Varying a minibinder against the ribonuclease P protein

The binder covers a surface of the ribonuclease P protein component from Pseudomonadota where helices, strands and loops meet. Arginines are plentiful there, interspersed with nonpolar and hydroxyl-bearing side chains.

The target sequence is: MLGAPKAGLNSAPEGDRAGQGAAVSSQGFPANQRLLRSAMFRAVLGDRCRSGDGLFTVYARENGLTRARIGITVSRKVSLRAVRRNRIKRLVRESFRHRGAIIVGLDVVAIARPHASAATNNDIIQSLEKHWTRVDHRCRKS

The starting design, a helical minibinder of 88 residues, is: SEEKEELKSELREDYENLAAQADEEIDEELDRAKEQGVEGVDKMSKDELIDFLKDTGDIGDAINEDDSLKADLKEMFQKMIDDVAAAQ

Computed backbone of the complex, before any changes:
């Protein structure tokens, strides 16, 4: 069941059907760079193309667009502390923002693994950069 | 082989992390963070803490939007695991 878009404000992104409240979340990505719909997650994960290490697993799928989109998962299994989960999410968003050119045309789902909670910022950034490069090579039509 | 067993274990963990939802009980998370001395939480206003904690992850939003997604992911990942086991 689709969540209802909010009436009369900048509640719906142009061209996309994402049910987002961009005006409510002033700190997130623009909606056109986020995987917000269940169908998008099903498509990416169903492609089974992945890159994993001890810190993250990244799934990716070609999207036919001229931009990249990302979904980020940092569950309570990684940390019961919301502030620690949010730190990891911010690092993933930062890496995506900085290195998004590598994965243009891909939808990606980044999944933090439990050990990421104890990792340094540099370890997280380096892990993500490897994954962007790997899915760029593995997950496009060859 | 050991590589196949590790891949199956990683796929199970991927599912478990994806299936977990962001905690919708913001106050419970704040109380838990305070009890365990998480840095900076004590200095935030309540509104800042709420904003900080509401960023739960995109899969959590998708699960809230579509009740069947979690069950579909479970089936998807089980098929992946079965296919790894069958690839002898």
């Amino acid at each position: 069941m689709l969540g209802a878009p909010k009436a009369g404000l900048n509640s719906a992104p142009e061209g996309d059907r994402a049910g987002q409240g961009a005006a409510v979340s002033s700190q997130g990505f623009p909606a056109n760079q986020r995987l917000l719909r269940s169908a998008m997650f099903r498509a990416v994960l169903g492609d089974r193309c992945r890159s994993g290490d001890g810190l993250f697993t990244v799934y990716a799928r070609e999207n036919g667009l001229t931009r990249a989109r990302i979904g980020i998962t940092v569950s309570r299994k990684v940390s019961l502390r919301a502030v620690r989960r949010n730190r990891i999410k911010r690092l993933v968003r930062e890496s995506f923002r900085h290195r998004g050119a590598i994965i243009v045309g891909l939808d990606v789902v980044a999944i933090a693994r439990p050990h990421a909670s104890a990792a340094t910022n540099n370890d997280i950034i380096q892990s993500l950069e490897k994954h962007w490069t790997r899915v760029d090579h593995r997950c496009r039509k060859s | 082989s050991e590589e196949k067993e590790e891949l199956k274990s990683e796929l199970r963990e991927d599912y478990e992390n994806l299936a977990a939802q962001a905690d919708e009980e913001i106050d419970e998370e704040l109380d838990r963070a305070k009890e365990q001395g998480v840095e900076g939480v004590d200095k935030m206003s309540k509104d800042e803490l709420i904003d900080f904690l509401k960023d739960t992850g995109d899969i959590g939003d998708a699960i809230n939007e579509d009740d069947s997604l979690k069950a579909d992911l479970k089936e998807m990942f089980q098929k992946m695991i079965d296919d790894v086991a069958a690839a002898q």

All structures and binding outcomes here come from computation, not from measurement. Each step applies a few changes to the reference, meaning the best design so far, which at first is the starting design. Changes are always in the binder, and target residues are marked as such.

Step 1 makes D55→V in a loop and M80→T in helix 3, and predicted affinity decreases sharply. In the reference, D55 forms a salt bridge with target R93 and a backbone hydrogen bond with target K89, while M80 rests against target R48. The variant cannot be placed reliably, so its contacts are unknown, but valine has no charge to offer and threonine has less reach than methionine.

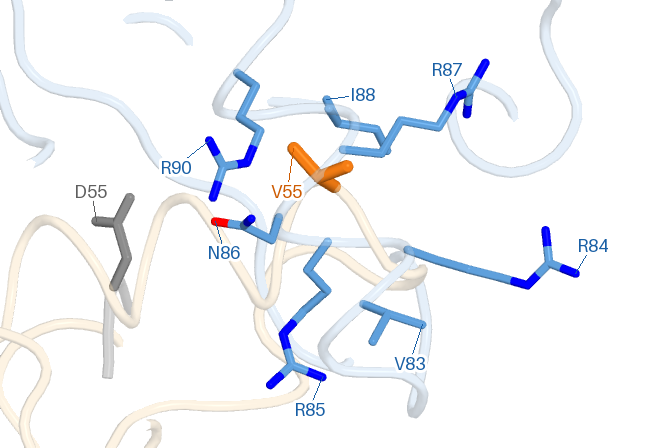
D55→V is overlaid on the earlier pose near target R85, N86 and R90, with the old side chain gray, the new one orange and target residues blue. Only one of the repeated predictions is pictured each time, with dashes for its possible hydrogen bonds; the discussion ignores those that don't recur across predictions.

Step 2 combines D14→Y in helix 1 with E65→D and D83→E in helix 3. It scores far below the reference. D14 pairs with target R50, hydrogen bonds to target T57 and Y59, and lies against target I111. D83 pairs with target R48, and E65 has no steady partner. No dependable pose emerges, plausibly because a bulky, neutral tyrosine cannot replace a small carboxylate in that polar network.

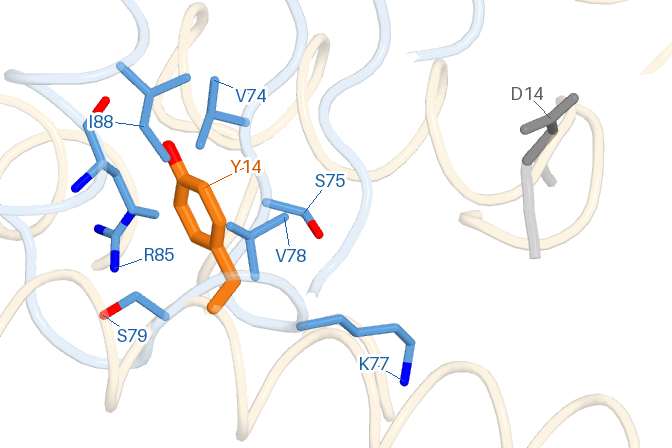
D14→Y is overlaid on the earlier pose, with target V74, S75, K77 and V78 drawn.

In step 3, N17→E in helix 1 joins M76→Q and F77→W in helix 3, and the variant comes out behind in the prediction. N17 hydrogen bonds to target S75 and touches target I111, M76 lies against target R42 and L45, and F77 meets target Y59. The new pose is uncertain. Added charge or polarity beside nonpolar target residues could be responsible, as could the larger ring.

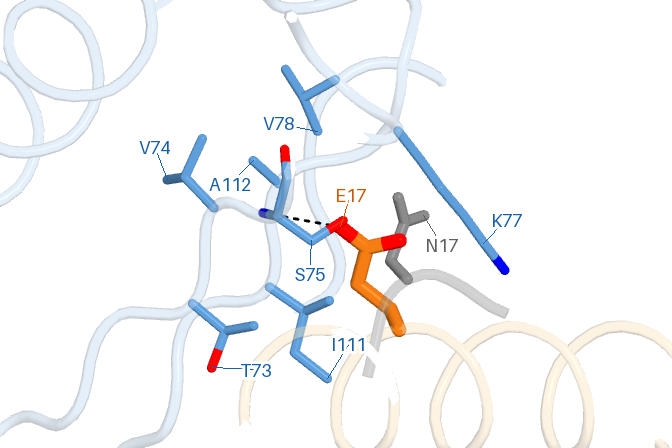
N17→E is shown with target T73, S75, K77 and I111.

Step 4 pairs N17→L with F52→A in helix 2, and predicted affinity increases. Leucine gives up the hydrogen bond to target S75 but keeps target I111 and adds target K77, R113 and P114. Lysine and arginine have long hydrocarbon stems, so this patch probably suits a nonpolar partner despite its charges. F52 lay against target V83 and N86, whereas alanine only grazes target A82 and N86. Nearby, D55 loses its salt bridge. The leucine is the likelier source of the gain, though neither change is tested alone. Both enter the reference.

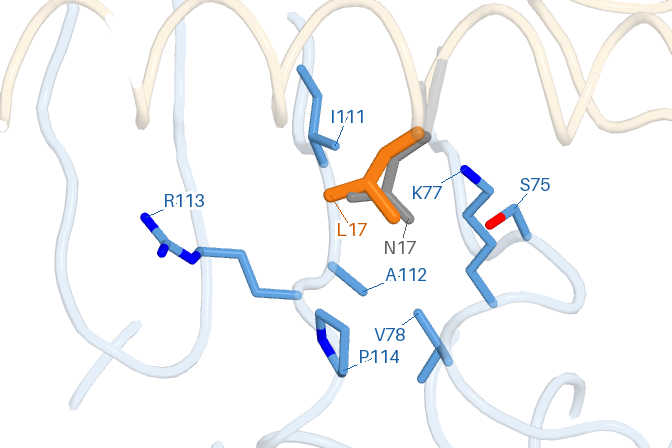
N17→L is shown among target K77, I111, R113 and P114.

Step 5 makes one change in each helix, E10→I, I50→Y and S68→Q, and is strongly favored by the calculation. Position 10 trades a salt bridge with target R50 for faint contact with target R50 and R113. Position 68 loses its hydrogen bond to target R42 and now merely brushes it, and position 50 has no steady contact before or after. These local losses do not explain the gain. The binder also shifts, however, so that D14 gains a salt bridge with target R113, E13 leans on that same arginine, and L18 reaches target F41. The new seating may be what counts. All three changes are carried forward.

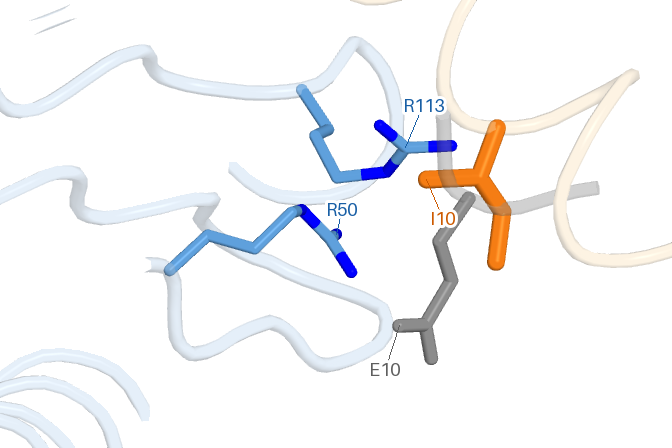
E10→I appears beside target R50 and R113.

With L18→I in helix 1 and E65→V and M80→N in helix 3, step 6 is expected to hurt. L18 nestles among target F41, L45, T73 and I111, and isoleucine, which branches closer to the backbone, loses the threonine. In the current reference, E65 touches target L35, hydrogen bonds to target S38 and pairs with target R42, whereas valine only skims target F41. N80 still meets target R48. The pose shifts too, so the cost cannot be assigned to one position.

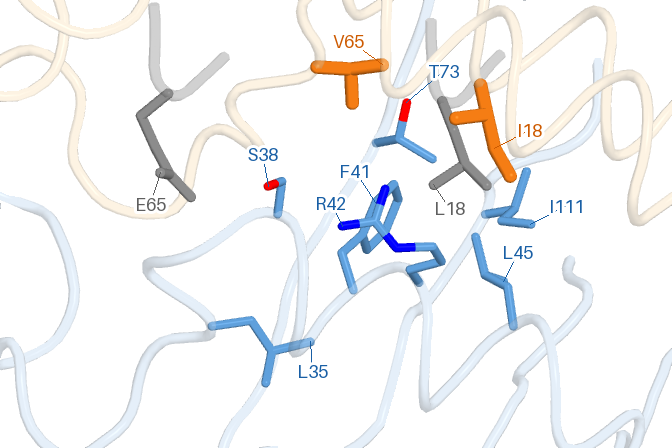
L18→I and E65→V are shown with target S38, F41, R42, L45 and T73.

Step 7, E16→L in helix 1 with L69→V in helix 3, scores below the reference. Position 16 hardly reaches target K77 with either side chain. L69 lies against target S38 and R42, and the shorter valine keeps only the serine. L17 also loses contact with target R113 and P114. Reduced reach at position 69 is a reasonable explanation.

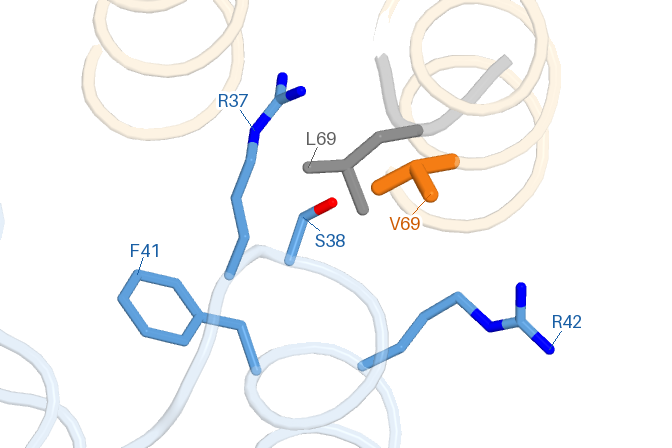
L69→V is drawn near target S38, F41 and R42.

Step 8 restores two starting residues through I10→E and Y50→I, and predicted affinity is essentially unchanged. E10 regains its salt bridge with target R50, while position 50 still has no steady partner. Reversions help separate changes made together: of those in step 5, only S68→Q remains here, so it probably carries that gain, although its own contacts do not show how. The reference keeps I10 and Y50.

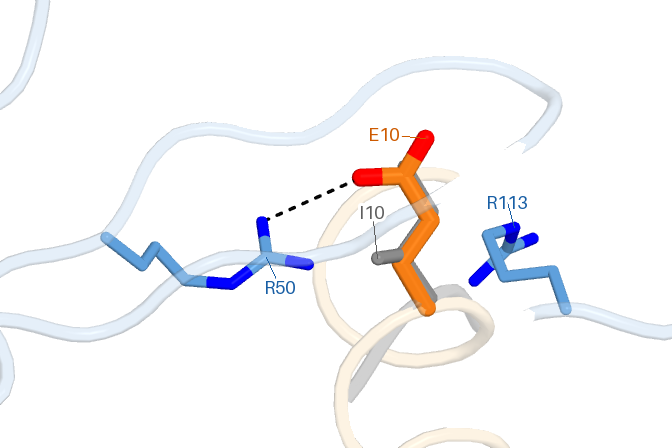
I10→E appears with target R50 and R113.

Step 9 makes L11→Q and Q21→S, both in helix 1, and is heavily disfavored by the calculation. L11 only brushes target R50 and Y59, and Q21 rests on target T73. The variant has no trustworthy pose, and such modest contacts hardly account for so large a drop. Perhaps L11 supports the binder's own fold, or serine is too short and too poor a helix former at position 21.

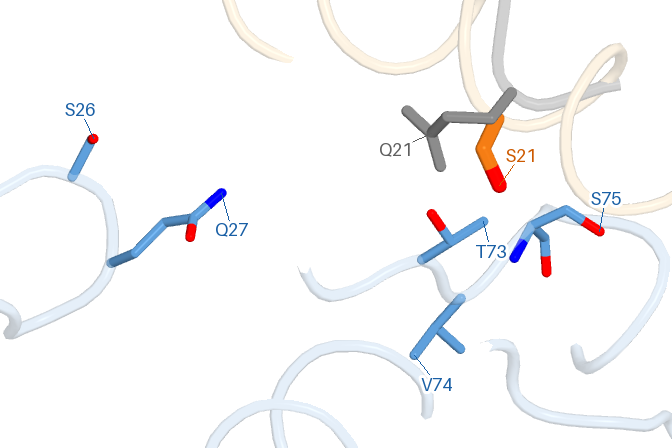
Q21→S is shown near target T73, V74 and S75.

For step 10, the changes are D14→E, E65→V and Q68→E, and predicted affinity decreases. E14 keeps the bonds to target R50, T57 and Y59 but loses target R113 and I111 as the binder shifts, which suggests that length matters here as well as charge. V65 gives up the glutamate's contacts with target L35, S38 and R42. E68, like the glutamine, only grazes target R42.

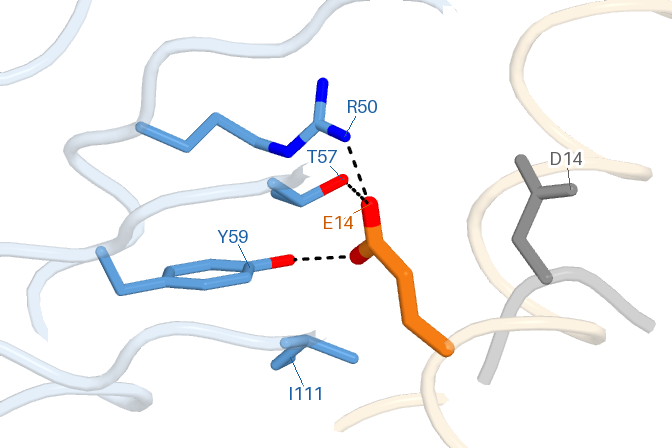
D14→E is shown with target R50, T57, Y59 and I111, with the old binder laid onto the new pose.

Step 11 brings together L17→E, E65→L and F77→G, and comes out far behind in the prediction. With no reliable pose, only the old contacts offer clues. A charge replaces the leucine beside target I111 and P114, and L65 cannot make polar bonds to target S38 and R42. Glycine removes the ring that covered target L45 and Y59, and may also loosen helix 3.

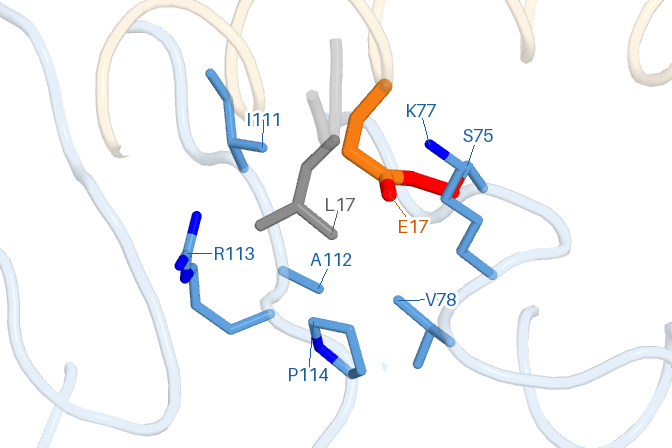
L17→E is drawn among target K77, I111, R113 and P114.

Step 12 tries L11→Y, E65→D and L69→F, and scores about level with the reference, which is retained. Y11 makes fuller contact with target Y59, and F69 adds target F41 to the leucine's partners. D65 loses the glutamate's contacts and just reaches target A31. Gains and losses may cancel, or these positions may simply tolerate such changes.

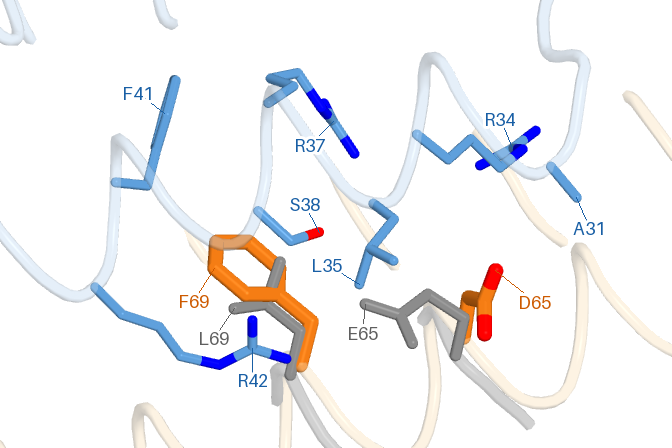
L69→F and E65→D are shown with target A31, S38, F41 and R42.

In step 13, E65→N, K79→E and D83→Q, all in helix 3, make little difference to the prediction and are not kept. N65 holds the hydrogen bond to target S38 and touches target R34, but has no salt bridge to target R42. E79 removes a positive charge from beside target R48 without forming a steady contact. Q83 hydrogen bonds to that arginine in place of a salt bridge. Relief of repulsion may offset the lost charge pairs.

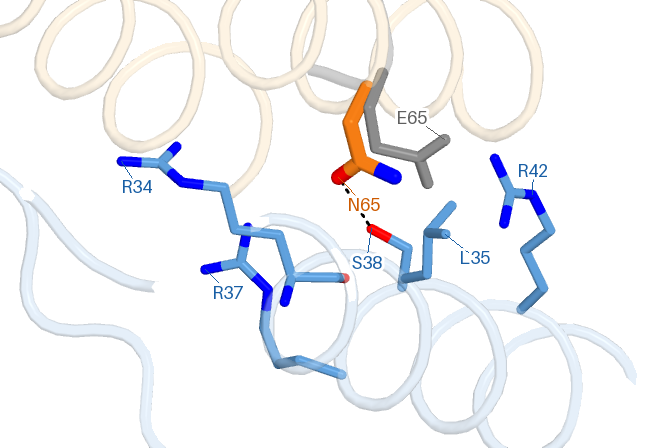
E65→N appears near target R34, L35, S38 and R42.

Step 14 applies L17→F in helix 1 with A62→S and L69→S in helix 3, and predicted affinity decreases steeply. F17 meets the same target residues as leucine, but the binder shifts and L18 loses target F41. S62 leaves target R34 for glancing contacts nearby, and S69 exchanges packing against target S38 and R42 for a hydrogen bond to the former. Either lost nonpolar surface on helix 3 or extra bulk at position 17 could be to blame.

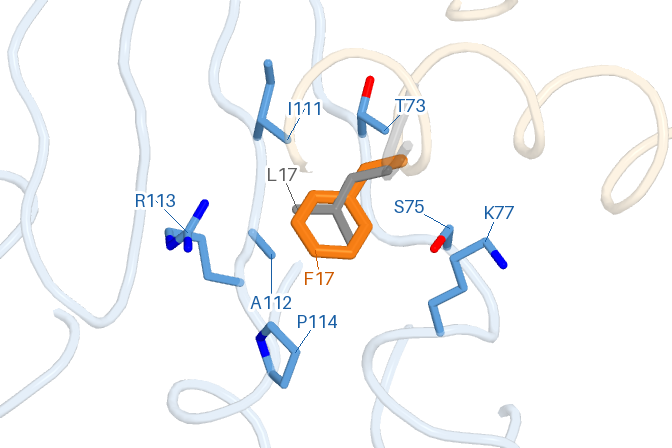
L17→F is shown among target K77, I111, R113 and P114.

Step 15, K79→Y with D83→N, is disfavored by the calculation. Tyrosine lies against target R48, replacing a like charge, but N83 loses the salt bridge and finds no steady partner. Glutamine still reached this arginine in step 13, so keeping some polar link from position 83 may matter.

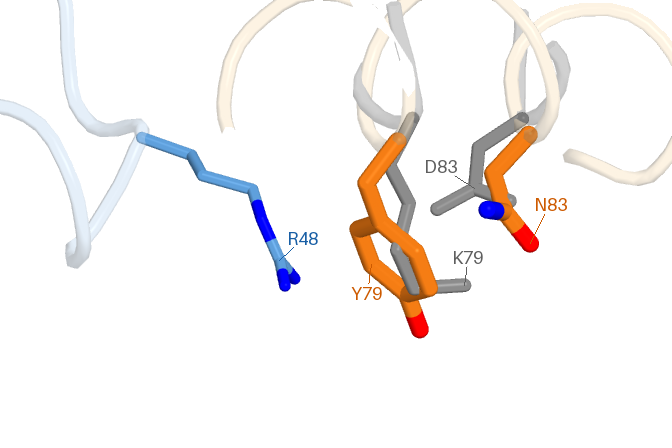
K79→Y and D83→N are drawn with target R48.

Step 16 combines D14→E and L17→D with G60→V in helix 3, and is expected to hurt considerably. The pose shifts, and E14 again loses target R113. D17 abandons the leucine's whole patch and hydrogen bonds to target S75, while position 60 has no steady contact either way. The result agrees with the other variants carrying an acid at position 17, though none tests it alone.

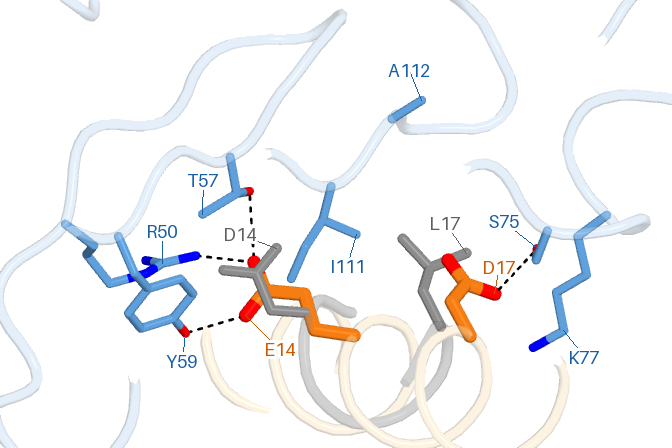
D14→E and L17→D are shown with target R50, Y59, S75 and I111.

Step 17 makes E13→D in helix 1 and D66→E and K79→M in helix 3. Predicted affinity holds about steady, and the reference stays. D13 keeps the salt bridge to target R113 but no longer lies along it. E66 pairs with target R37 and loses target R34, while M79 removes the like charge near target R48 and scarcely touches it. These charged contacts seem to allow some adjustment.

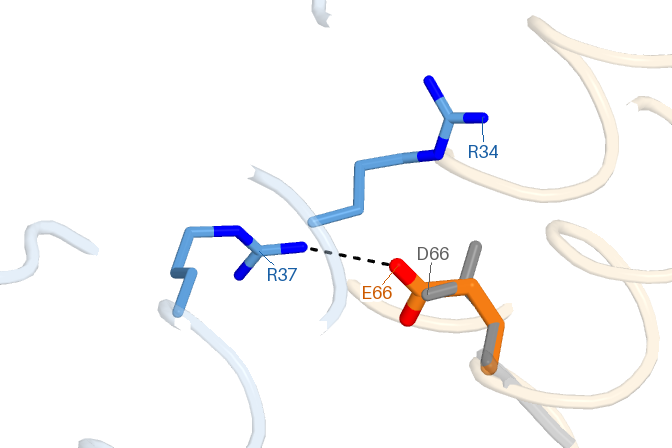
D66→E appears beside target R34 and R37.

The best design overall is the one from step 5, which carries E10→I, N17→L, I50→Y, F52→A and S68→Q and ranks far above the start in predicted affinity.

Its sequence is: SEEKEELKSILREDYELLAAQADEEIDEELDRAKEQGVEGVDKMSKDELYDALKDTGDIGDAINEDDQLKADLKEMFQKMIDDVAAAQ

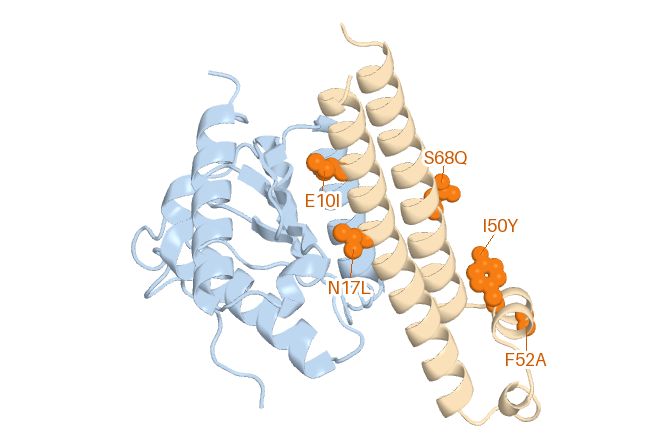
The whole final complex is shown with the target pale blue, the binder pale orange and the side chains that differ from the start as orange spheres.

For this target, the predictions favor an interface carried by binder helices 1 and 3, with nonpolar packing bordered by acidic residues. On helix 1, they favor aspartate at position 14 for target R50, T57, Y59 and R113, leucine at 17 for the patch around target I111 and P114, and leucine at 18 for target F41, L45 and T73. L11 and Q21 are best retained together. On helix 3, they favor a large nonpolar residue at 69 against target S38 and R42, phenylalanine at 77 against target L45 and Y59, and a side chain at 83 that can bond to target R48. Glutamine at 68 is also favored, apparently for an indirect reason.

Binder positions 10, 13, 50, 65, 66 and 79 each accept some variation, so a salt bridge alone is no guarantee of a predicted gain. Bearing in mind that the changes were tested in groups, the calculations argue against a longer or bulkier residue at 14, an acid at 17, and smaller side chains at 69 and 77.